Client: A tryptophan on one of the target's helices stands out at this site. What surrounds it?

Consultant: Hydrophobic side chains and an exposed strand edge. The target is an AB hydrolase-1 domain-containing protein, or one domain of it, from a Candidatus Lokiarchaeota archaeon. All structures and outcomes here are computed, not measured.

Client: The target's sequence is: MAEAKERPSIFANIDSELPEEQLSKLFLEAIMEWIEDIEERYIETNGITLHTVIIGEGEPLVLLHGFPDFWYGWKNLVPLIKDKFQLIIPDMRGYNLSDKPEGVENYRIELLIEDIIGLVKELNLKSIFLTGHDWGGVLSWFIAEKYPDKIRKLGIIKI

My starting minibinder, 74 residues long, is: MLEIIVFFRVNPGEDAEKPRKQAEEMVKALKEELGDKVDVELYEDDGKYPVVVIETDDEDAREIIVKIYFENLL

In silico complex, binder last:
Amino acid sequence: MAEAKERPSIFANIDSELPEEQLSKLFLEAIMEWIEDIEERYIETNGITLHTVIIGEGEPLVLLHGFPDFWYGWKNLVPLIKDKFQLIIPDMRGYNLSDKPEGVENYRIELLIEDIIGLVKELNLKSIFLTGHDWGGVLSWFIAEKYPDKIRKLGIIKI
Amino acid sequence: MLEIIVFFRVNPGEDAEKPRKQAEEMVKALKEELGDKVDVELYEDDGKYPVVVIETDDEDAREIIVKIYFENLL
């Protein structure tokens, strides 16, 4: 059944043998056919560097991907909302083009919270809208709990 | 199944009236567009702030639900 082009999925899954850098560039090229205002940044935060895709104009909305995913999982949502929001879509630590420190101790929830808060600070944002999927949803909840004044509204999406 | 939980948080000392109206508008928009294809519940957690829980088993409704969710964030 060939229905995919008229019913976009908000959660795209990627399974490929290509190196992550090459795969990320292929997906960015695929999106650029209908999205002109894509910015790719490498942002230093909380002692690591996060690869971050920034799309659109408007109120800042941070989108946190789930497991096993990366920024591209939000691909099909982007055309629907990029005219109302500045979408800020990081690869979380350990994923895709972001830093991948060794050792499970470098993946504690407290560190992931500070990654996102530091990202928001580096982008000079006072507060954000925040939406997370699956693990990104769990992280989003903890971010809003620890830094409530920085989160204007919180959405958690679960399949 | 898709589930979205939306927290219409309020700063300490702020009135929840505006967030409550926004949450009610989100519920209304979902019901008007999707009727029985969506289950929507509005809660108030001990009078603190509204929480909207959105659920569907209808895969065709997923994109529309997500669109309405984001449209009603502002």

How do they meet?

Consultant: The binder's first strand pairs with target L154 to K158, placing its F7 against that tryptophan, W141. Its second helix and tail cover neighbouring hydrophobic residues. Each step changes the baseline, the best binder so far.

Client: What do I4W and F70I do together?

Consultant: The modelled interaction gets far weaker. Binder I4 rests on target I157, and F70 sits among target L61, L63, L77, I81 and T131. After the swaps, no reliable pose emerges, and either could be responsible.

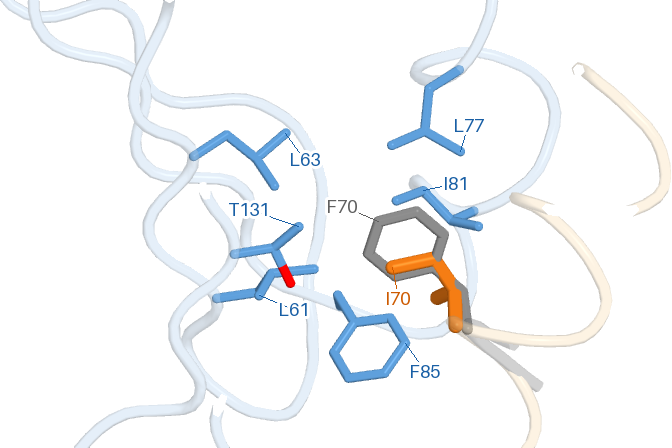
F70I near target L61, L63, L77 and I81, with the old side chain gray, the new one orange and target residues blue. In every panel, a dashed line is a polar contact in that particular model; a bond that most other predictions lack is treated as absent in the text.

Client: And I5V with F70Y?

Consultant: They are expected to hurt badly. Binder I5 makes a backbone hydrogen bond with target I156, while tyrosine adds a hydroxyl in F70's greasy surroundings. The binder again has no dependable placement, and this step cannot separate the changes.

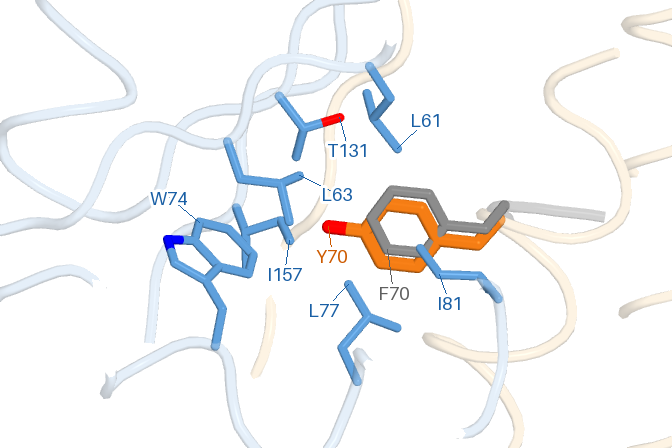
F70Y among target L61, L63, I81 and T131.

Client: What about V6I and E59D?

Consultant: The modelled interaction weakens. Binder position 6, on the strand, only grazes target L154 either way, and position 59, on the second helix, has no lasting contact. The contacts leave this loss unexplained.

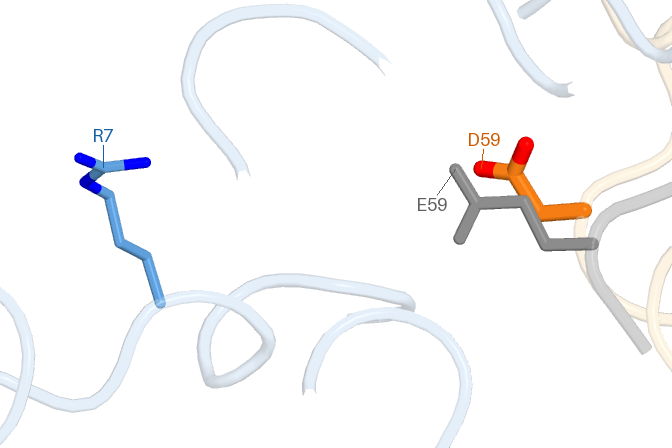
E59D with target R7.

Client: Suppose I make E3Q and L73M?

Consultant: Predicted binding stays about level. Binder Q3 keeps the backbone bond to target K158. In the tail, M73 lies against target F85, F129 and K153 as leucine does, suggesting a flexible hydrophobic substitute fits. Neither is adopted.

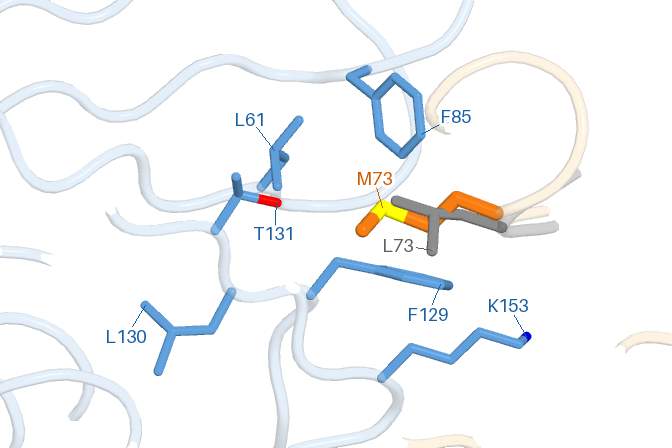
L73M beside target F85, F129 and K153.

Client: How do E63G and L73I fare?

Consultant: The pair is expected to hurt. Glycine gives up the binder helix's contact with target P8, while I73 retains leucine's partners. Glycine may loosen the helix, or isoleucine's branching may fit less well.

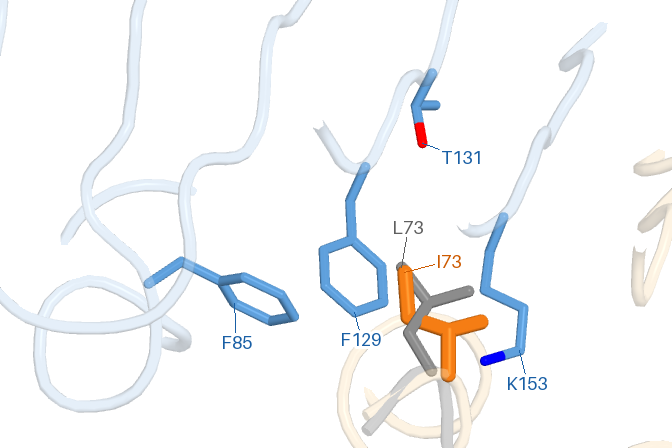
L73I beside target F85, F129 and K153.

Client: What happens with F7Y?

Consultant: The modelled interaction gets stronger, and Y7 joins the baseline. Both rings pack against target W141, L154 and I156, with the same backbone bond to L154. The hydroxyl finds no identified partner, so the reason is unclear.

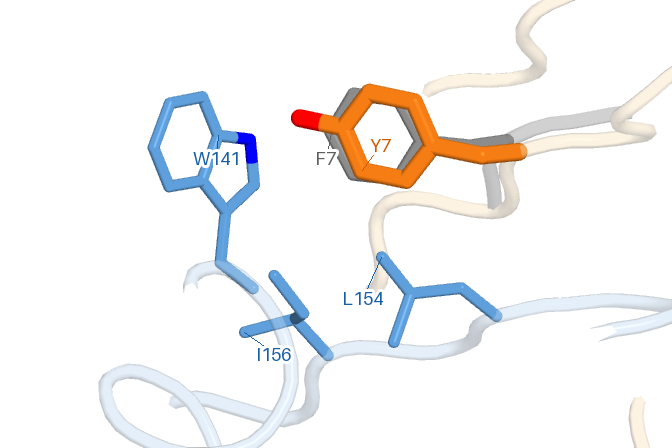
F7Y with target W141, L154 and I156.

Client: And F70W?

Consultant: Expect it to hurt severely. The binder loses its well-defined pose. The space that target L61, L63, L77, I81 and T131 offer phenylalanine probably cannot take a double ring.

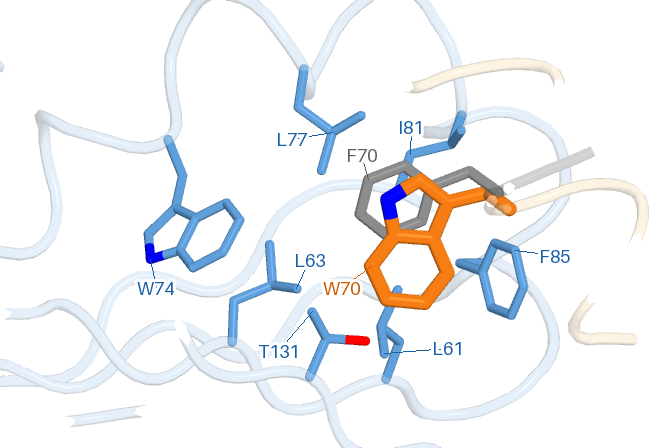
F70W among target L61, L63, L77 and I81.

Client: What does L2Q do?

Consultant: It makes the modelled interaction much weaker. Leucine, at the start of the binder's strand, packs against target I159, whereas glutamine merely brushes K158 and I159. Losing hydrophobic cover there is a plausible cause.

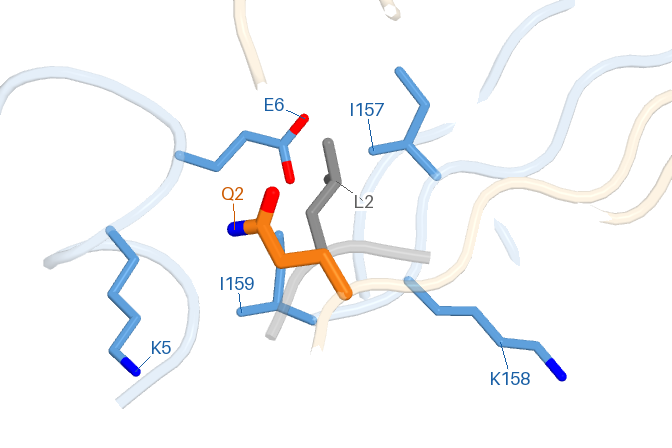
L2Q near target K158 and I159.

Client: How about R9M with E63M?

Consultant: These are expected to help, and both enter the baseline. In the binder's loop, R9 contacts target A144 and forms a salt bridge with E145. M9 instead lies against target P148, I151 and R152, adding a backbone bond to R152. Binder E63 has no persistent contact in this baseline, but M63 reaches target L77 and L80. The new packing seems to outweigh what is lost, including binder Y7's contact with target I156, though neither change can claim the credit alone.

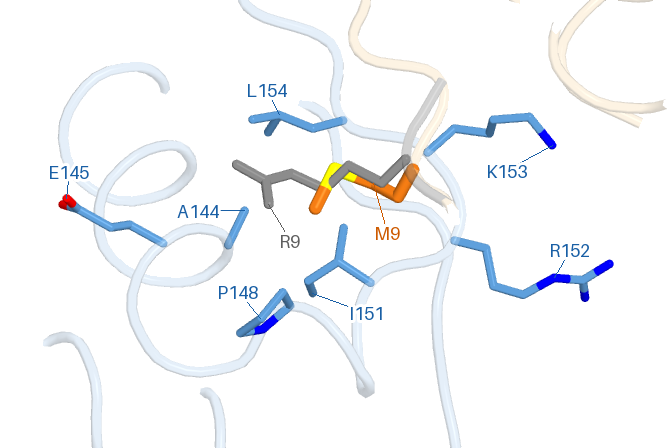
R9M with target A144, E145, P148, I151 and R152.

Client: What comes of L73D?

Consultant: A far weaker modelled interaction. Aspartate gains a salt bridge to target K153 but loses the backbone bond to it and the packing on F85. Despite new contacts nearby, binder Q22 also lets go of target K153, and binder L74 of target F129. A charge apparently suits this aromatic patch poorly.

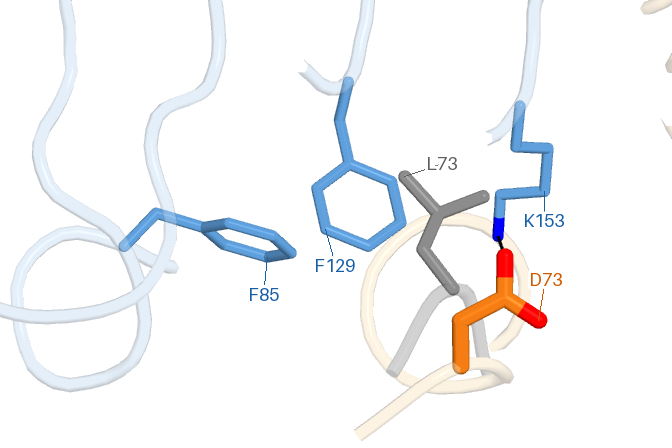
D73 replacing L73 near target F85, F129 and K153.

Client: And Y69F?

Consultant: It is expected to hurt a great deal. The ring, on the binder's second helix, still packs against target T131 and G155, but the hydrogen bonds to T131 and the G155 backbone disappear. New helix contacts with target N76, L77 and L80 do not compensate, suggesting the hydroxyl is an anchor.

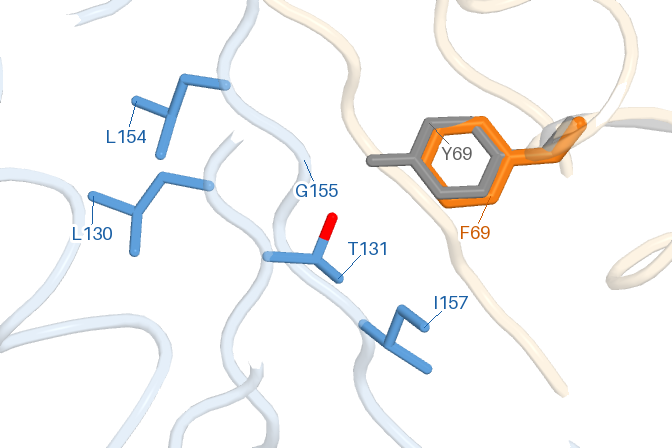
Y69F beside target T131 and G155.

Client: What about I4P?

Consultant: The modelled interaction weakens sharply. Packing on target I157 vanishes, as do binder E3's backbone bond to target K158 and binder M9's contacts with target P148 and I151. Proline lacks an amide hydrogen and restricts the backbone, so it probably distorts the pairing strand.

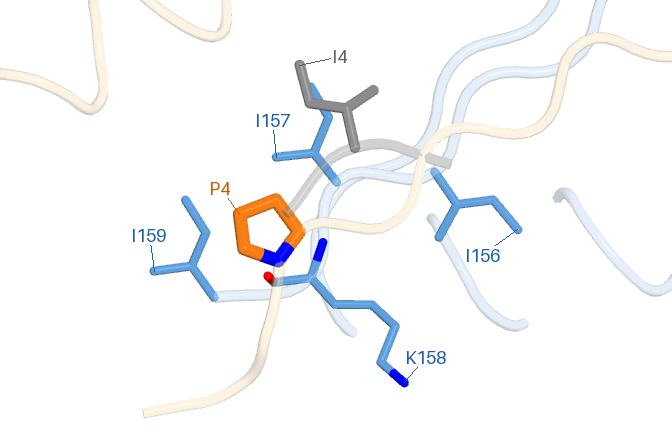
I4P near target I156, I157 and K158.

Client: What does F70Y do alone?

Consultant: It is expected to hurt heavily, leaving no trustworthy pose in place of phenylalanine's packing on target L61, L63, I81 and T131. It could therefore account for the earlier loss alongside I5V. This pocket appears selective for both shape and polarity.

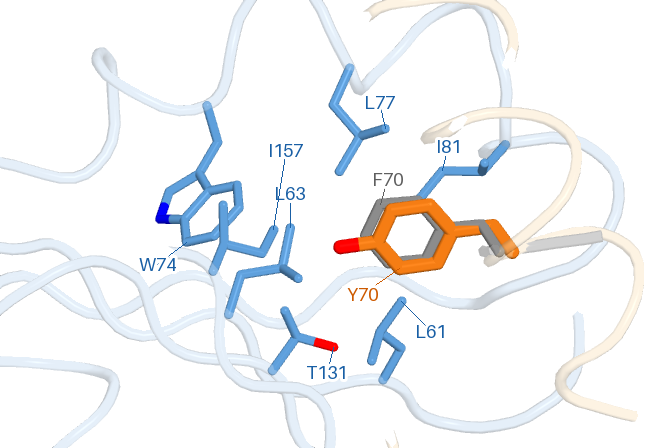
F70Y surrounded by target L61, L63, I81 and T131.

Client: And R62E?

Consultant: The modelled interaction strengthens, so E62 is carried forward. Both side chains pack on target I10 from the binder's second helix, and binder M63 now touches I10 too. The helix may seat better, but no new salt bridge explains the gain.

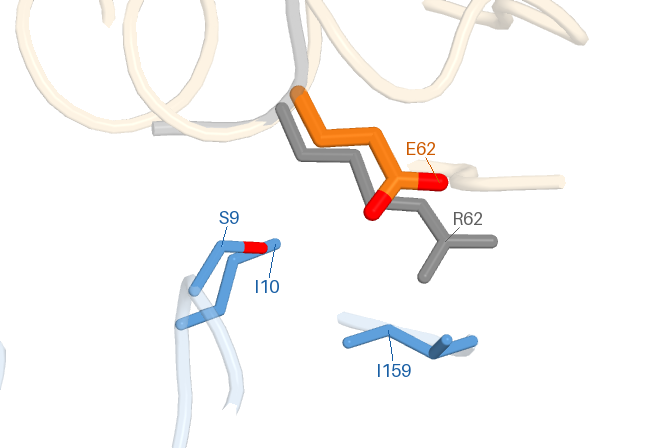
R62E near target S9, I10 and I159.

Client: How does V6W fare?

Consultant: It is expected to hurt considerably. Like valine, tryptophan only skims target L154 and G155. Binder E3 gains a salt bridge to target K158 and Y7 regains target I156, but binder M9 loses target P148 and R152, and Q22 loses target K153. Extra bulk may shift the strand, which would also fit the loss with V6I and E59D.

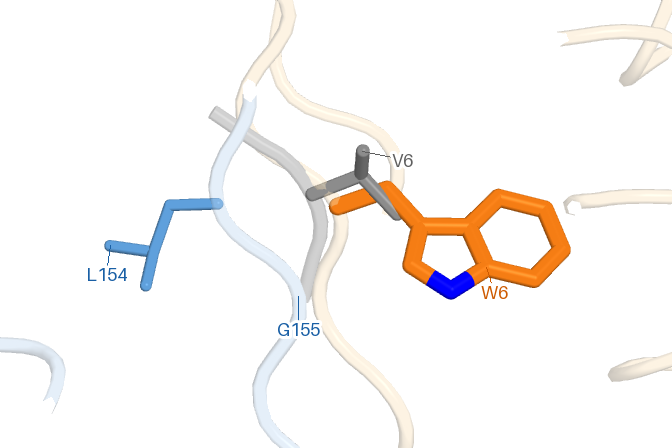
V6W beside target L154 and G155.

Client: And I5V by itself?

Consultant: The modelled interaction is essentially unchanged, and the baseline keeps isoleucine. The bond to target I156 uses the backbone, which valine supplies equally well.

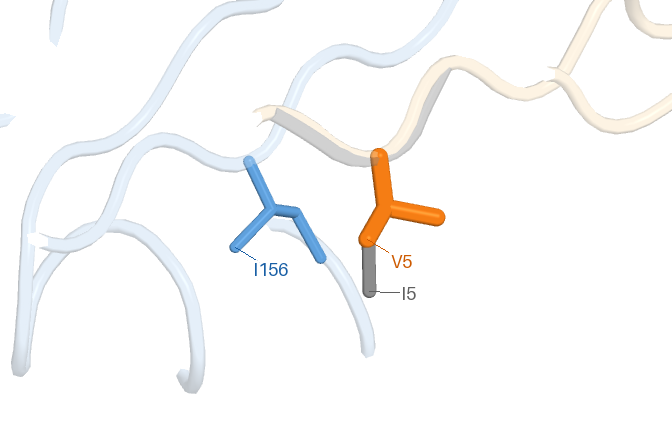
I5V beside target I156.

Client: Which design comes out best?

Consultant: The one carrying F7Y, R9M, R62E and E63M, whose modelled interaction is far stronger than the starting design's: MLEIIVYFMVNPGEDAEKPRKQAEEMVKALKEELGDKVDVELYEDDGKYPVVVIETDDEDAEMIIVKIYFENLL

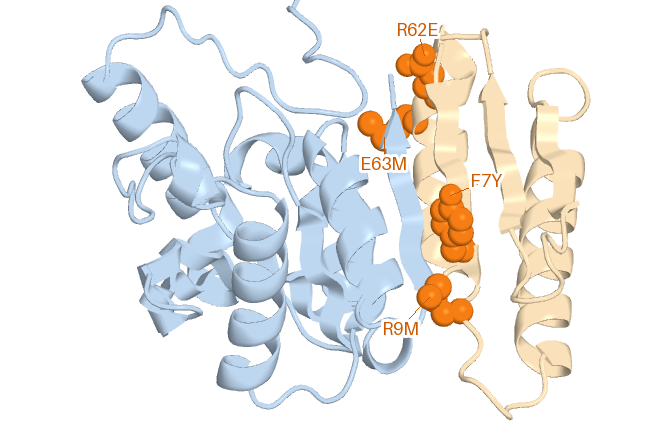
The final complex, with the target pale blue, the binder pale orange and side chains that differ from the start as orange spheres.

Client: So what does this target want?

Consultant: The predictions favor an unbroken binder strand paired along target R152 to K158, with hydrophobic L2 and I4 covering target I159 and I157, a small V6, and tyrosine at 7 against target W141. On the second helix, they favor phenylalanine at 70 in the pocket around target L61, L63 and I81, tyrosine at 69 bonding to target T131 and G155, and glutamate over arginine at 62. Methionines at binder 9 and 63 are favored as a pair, and leucine or methionine at 73 suits target F85 and F129. They argue against proline in the strand, glutamine at 2, bulk at 6, aspartate at 73, removing Y69's hydroxyl, and every tested replacement of F70.